The target was the NIF system FeS cluster assembly NifU N-terminal domain-containing protein from Gammaproteobacteria, possibly a single domain of it.

Target sequence: MKLLKNKQHDLYNTTVMDLFYRSRYCENNNKLKGVSIECKKSDVATGSILKLICKTENNKISSARYQVYGCPYLMASAEWLCETVQGKSASQLKKLKIMDLMKILSIPTERKSIILILEDVVDGIRLQL

Starting minibinder sequence: QMSLKELIKEARKMFKKNGFPSQFEAYIEMWEEDGSSSSKEERVREVFEEYMELMQQILEKRQ

Structure prediction before any mutation:
Amino acid sequence: MKLLKNKQHDLYNTTVMDLFYRSRYCENNNKLKGVSIECKKSDVATGSILKLICKTENNKISSARYQVYGCPYLMASAEWLCETVQGKSASQLKKLKIMDLMKILSIPTERKSIILILEDVVDGIRLQL
Amino acid sequence: QMSLKELIKEARKMFKKNGFPSQFEAYIEMWEEDGSSSSKEERVREVFEEYMELMQQILEKRQ
């Protein structure tokens, strides 16, 4: 009994751990001079917030940073997203398969609202390109 | 049970000691901007506890 409970708490896969440890695109200080566009979305039911901050060049994303308030899966999803959107145009953003994160990160089904938050943020950025 | 303020302080120490990225600063700023309230404190605590579990898992598997 006790051993099974402890092992169930070790459920983050290696991809989540790698994205968390890498944390290349996390924006900590809100000093974003010259920021071209941003989008912030929240989910009241979970208390989750995701803000994506992008610079653009030639109607494509030249850099992306995130600020997140939410669980480790949301944070890892945001880190993945910032890398994935690099160099993308609006039409390329529209084609992203963000739902694939459910499998890539092994996101529990009860947390699939994370996908909706990411889709909403990407749409908000796409409409400003 | 630690207060949320103490939990945040301990999490920051753990991040700095082990070279983890400083994700907590943006996290804390968003919570403070959203108006820190007692009705949100339990959800914030749960999230910090999940990050502490994730960091523990990483440290256990670094061997």

All structures and effects described here came from computational prediction, and none was measured.

The first design combined Y27→F/S39→F. Binder Y27, in helix 2, had rested against target Y69, while the loop residue S39 had made no lasting contact. Together the substitutions raised predicted affinity greatly, and both were kept. F27 lay against target Y69 and M75, and F39 reached target V44, G47, I49 and Y69. Covering this largely nonpolar surface probably helped, although the credit could not be divided.

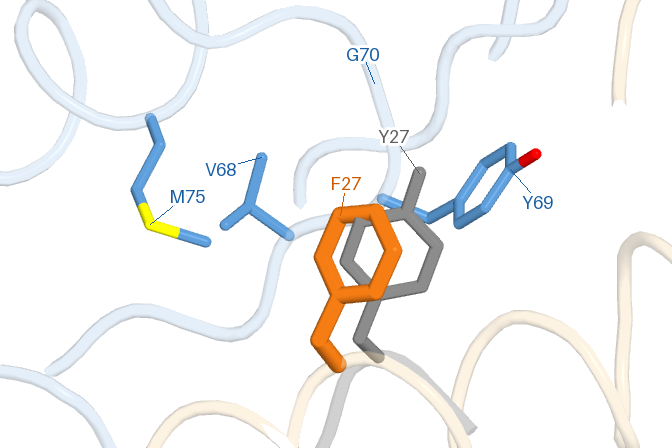
Y27→F beside target V68, Y69, G70 and M75, with the old side chain in gray, the new in orange and target residues in blue. Throughout, dashed lines are the polar contacts of just the one model drawn; the text counts only contacts that most of the models share.

F15→K replaced a helix 1 residue that had leaned on target F20. It severely impaired modelled binding and was discarded. The lysine found no stable partner, and the binder's own F20 lost hold of target F20 and Y21. A charged side chain was presumably a poor substitute in this aromatic cluster.

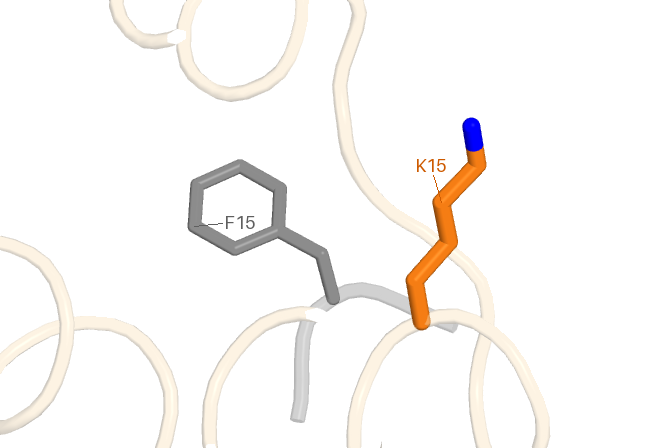
F15→K, with the old binder laid onto the new pose and no target residue near enough to draw.

F15→W/R43→F changed the same position along with R43 in helix 3, which had hydrogen-bonded to the backbone of target A45 and touched T46. Modelled in complex, this variant seemed a weaker binder and was dropped. W15 still met target F20, but F43 only grazed T46. The missing hydrogen bond was a plausible cause, though the larger tryptophan may have contributed.

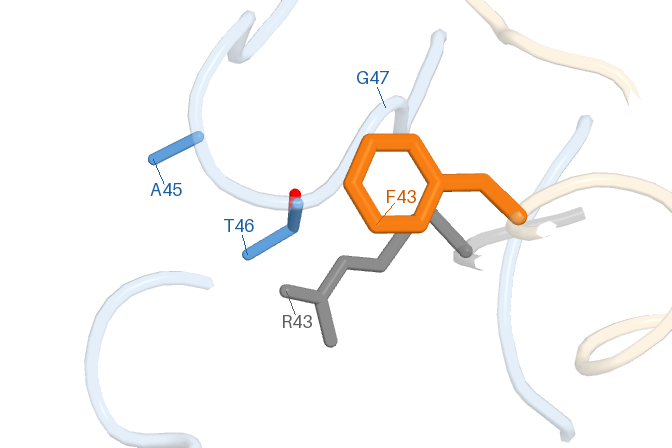
R43→F beside target A45, T46 and G47.

Y51→V altered a helix 3 residue that had contacted target G70, C71, P72 and M75, with hydrogen bonds to the G70 and C71 backbone. Relative to the best design so far, predicted binding moved upward, and the valine was retained. V51 touched only target P72, while binder L54 gained target M17. The contacts did not readily explain the gain; perhaps the smaller side chain let the helix settle better.

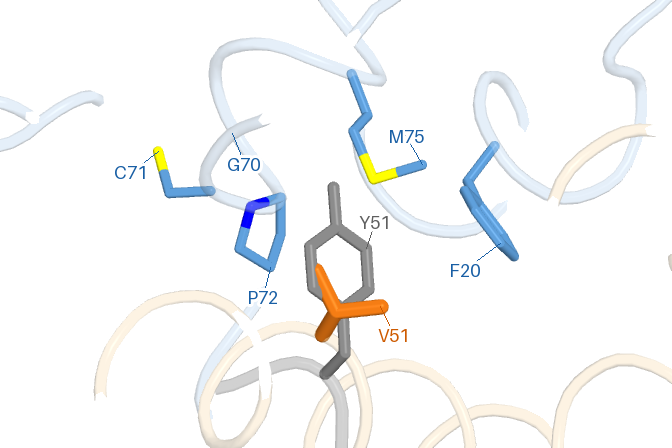
Y51→V beside target F20, G70, C71, P72 and M75.

In F27→I/Q57→V, the binder's F27 had covered target Y69 and M75, and Q57, in helix 3, had lain against target D10, Y12 and M17 while hydrogen-bonding to the L11 and Y12 backbone. The pair lowered predicted affinity sharply and was rejected. I27 kept the same partners, whereas V57 scarcely reached M17. Valine cannot make the glutamine's hydrogen bonds, so position 57 was the likelier culprit.

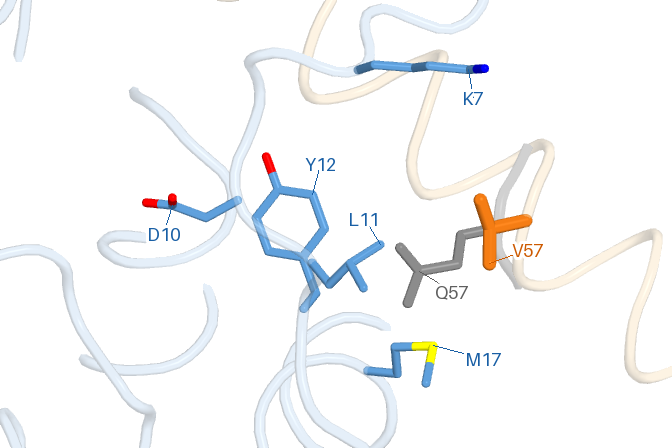
Q57→V beside target K7, D10, L11, Y12 and M17.

F48→E exchanged a helix 3 ring that had rested on target Y69. It impaired computed binding and was not kept. The glutamate hydrogen-bonded to Y69 instead, which suggested that a polar bond there did not repay the loss of nonpolar contact.

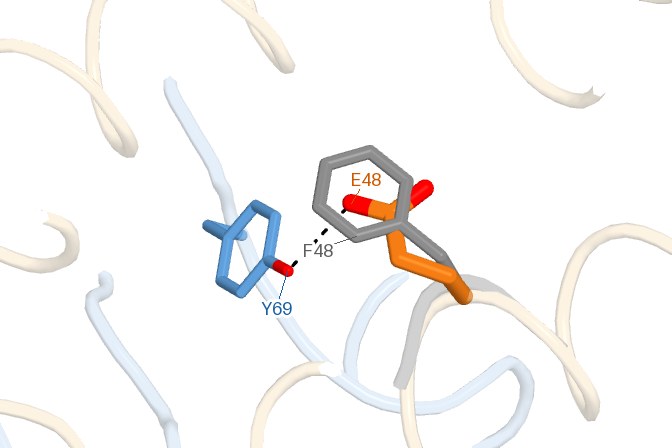
F48→E beside target Y69.

V47→I/L54→R also lay in helix 3, where V47 had touched target Y69 and G70, and L54 target Y12, M17, F20 and P72. The modelled complex appeared weaker, and the design was set aside. I47 preserved its contacts, but R54 lost M17, and binder F15 and F20 both parted from target F20. A charge in this hydrophobic patch may have been responsible, although it was not tested alone.

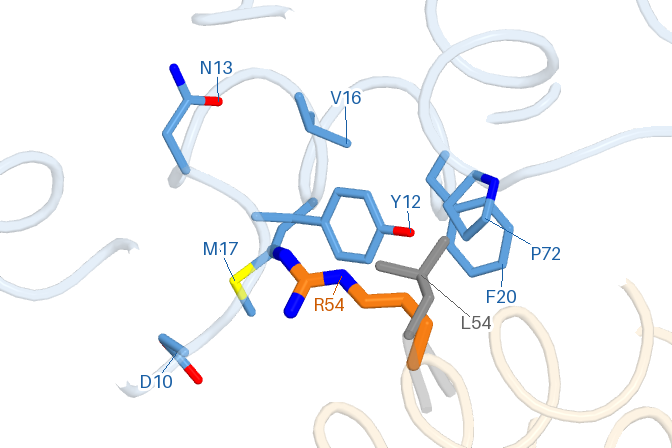
L54→R beside target D10, Y12, N13, V16, M17, F20 and P72.

R43→Q returned to the binder arginine, then bonded to the target A45 backbone and touching T46 and G47. Predicted binding moved neither clearly up nor down, so arginine stayed. Q43 kept those contacts and added a hydrogen bond to the target V44 backbone. With the earlier phenylalanine, this suggested that hydrogen bonding mattered more here than charge.

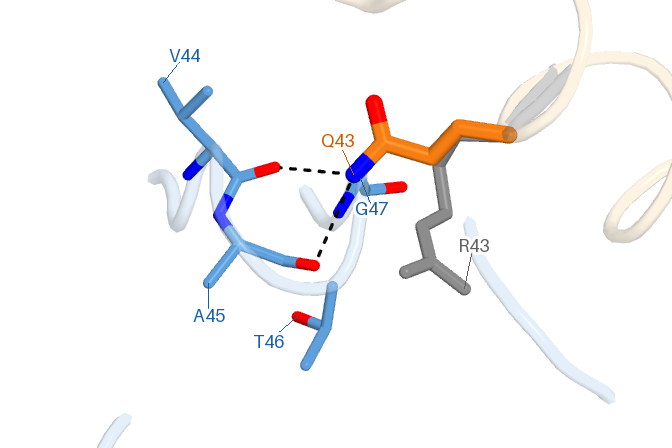
R43→Q beside target V44, A45, T46 and G47.

E53→P/R62→Y changed two helix 3 residues: E53 had touched target L3 and L11, and R62 had lain against target Y21 and hydrogen-bonded to it. Predicted affinity fell steeply, and neither was adopted. P53 had no stable contact, Y62 stayed on Y21 but bonded to target D18, and the pose shifted, separating binder F15 and F20 from target F20. Proline may have distorted the helix, though its effect was not isolated.

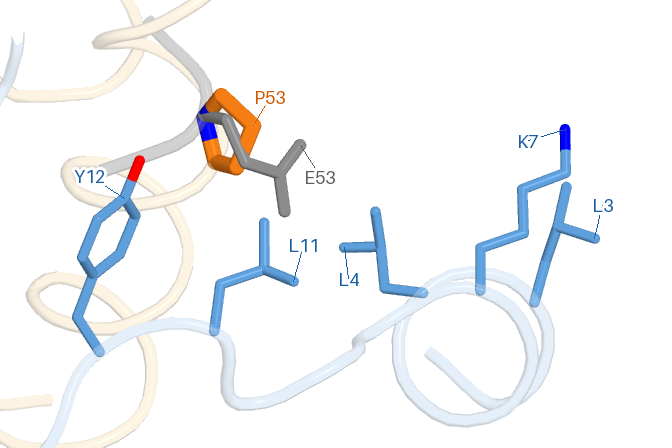
E53→P beside target L3, L4, K7, L11 and Y12.

F15→L/Q57→Y replaced the binder ring on target F20 and the glutamine bonded to the target L11 and Y12 backbone. The combination impaired modelled binding and was abandoned. L15 no longer held F20, and Y57 touched target H9 and M17 without the backbone bonds. Either loss could have accounted for the decline.

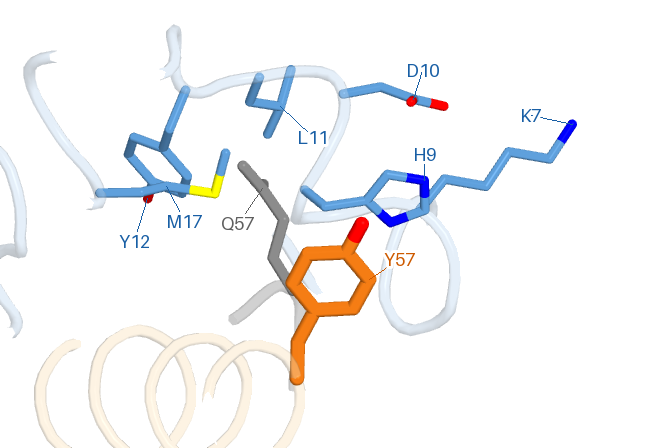
Q57→Y beside target K7, H9, D10, L11, Y12 and M17.

E60→N altered a helix 3 position with no persistent target contact. In the model the variant seemed no different as a binder, and it was not carried forward. The asparagine likewise found no partner, which probably explained the indifference.

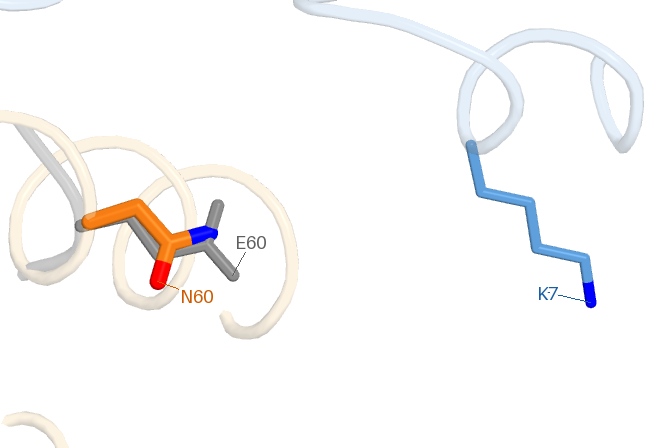
E60→N beside target K7.

F39→I exchanged the binder loop residue covering target V44, G47, I49 and Y69. Predicted binding stayed about level with the best design so far, so phenylalanine remained. Isoleucine reached the same residues, implying that the site accepted a sizeable hydrophobic group whether or not it was aromatic.

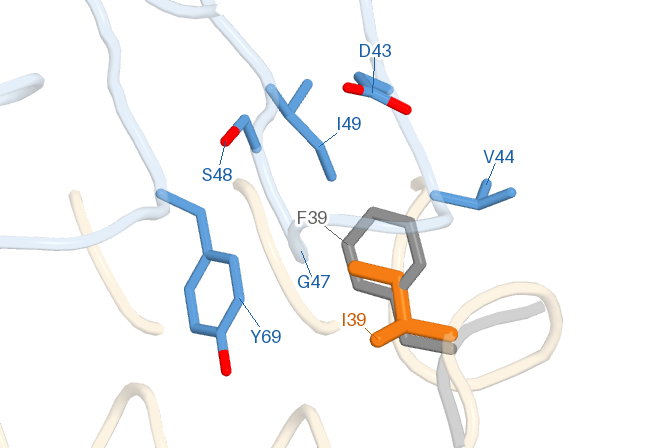
F39→I beside target D43, V44, G47, S48, I49 and Y69.

F20→A/E53→A shortened the binder's loop residue F20, which had met target F20 and Y21, and E53, which had met target L3 and L11. Predicted affinity was essentially unchanged, and the pair was not kept. A20 lost its contacts and A53 merely brushed L11, while binder Q23 gained target F20 and M75. Either the original side chains contributed little or Q23 compensated.

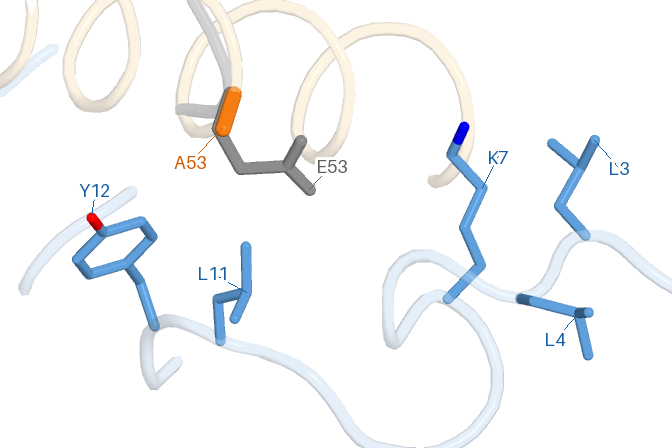
E53→A beside target L3, L4, K7, L11 and Y12.

M30→I/W31→Y changed neighbours in helix 2, where M30 had contacted target I49, Q67 and V68, and W31 target Y69. The pair improved computed binding and was carried forward. I30 kept the methionine's partners and added target K51 and Y69, while Y31 remained on Y69. The branched isoleucine may have fitted these strands more closely, but the tyrosine could have shared in the gain.

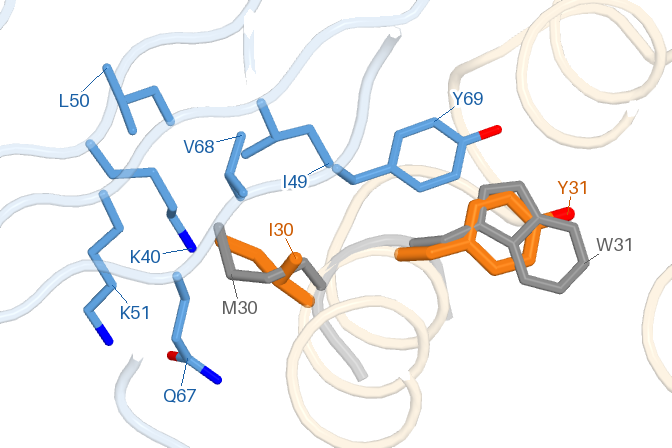
M30→I/W31→Y beside target K40, I49, L50, K51, Q67, V68 and Y69.

N18→V/G35→A involved a helix 1 asparagine with no lasting contact and a helix 2 glycine that had only skimmed target I49. The variant was modelled as a weaker binder and was dropped. V18 still had no partner, A35 touched target Y69, and the salt bridge between binder E33 and target K40 disappeared. The added methyl group may have nudged helix 2, though an effect of V18 could not be excluded.

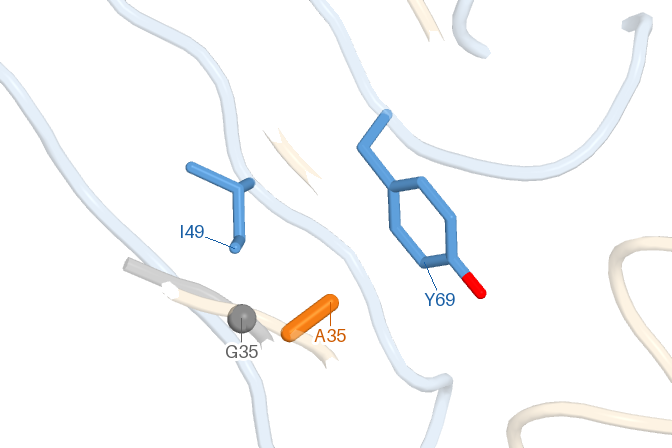
G35→A beside target I49 and Y69.

F20→L/S38→M replaced the binder ring lying on target F20 and Y21, and a helix 2 serine that had hardly reached target V44. Predicted binding moved in neither direction appreciably, and the design was not adopted. L20 kept both partners and M38 contacted target S42 and V44, so the extra coverage apparently added little.

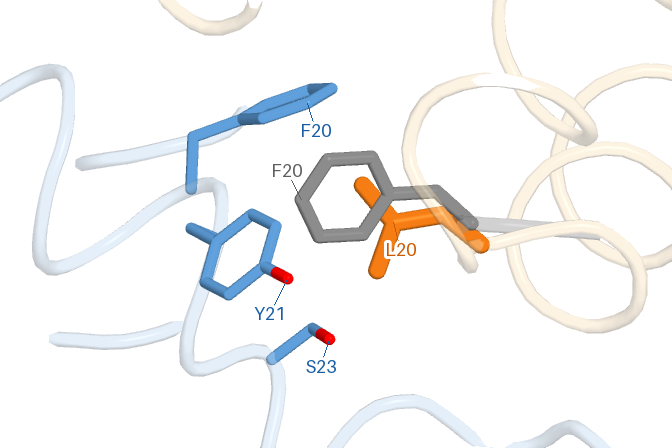
F20→L beside target F20, Y21 and S23.

The best design overall carried Y27→F/M30→I/W31→Y/S39→F/Y51→V. It had a confidently modelled interface and was predicted to bind far better than the starting binder.

Final sequence: QMSLKELIKEARKMFKKNGFPSQFEAFIEIYEEDGSSSFKEERVREVFEEVMELMQQILEKRQ

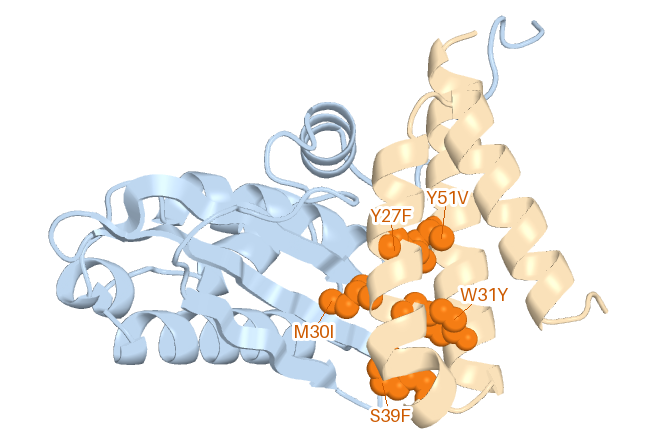
The whole final complex, with the target in pale blue, the binder in pale orange and side chains differing from the start as orange spheres.

The predictions favored nonpolar coverage of two target regions. Around target I49 and Y69, they favored binder F27, I30, Y31 and F48, with phenylalanine or isoleucine at 39. Around target M17, F20 and P72, they favored binder F15 and L54, and valine over tyrosine at 51. Polar side chains appeared useful where they could reach the target backbone, as with arginine or glutamine at 43 and glutamine at 57, while binder E33 and D34 paired with target K40. Binder positions 20, 38 and 60 seemed tolerant. The predictions argued against lysine at 15 and glutamate at 48 and, less certainly because these came in pairs, against arginine at 54, proline at 53, alanine at 35 and giving up the hydrogen bonds at 43 or 57.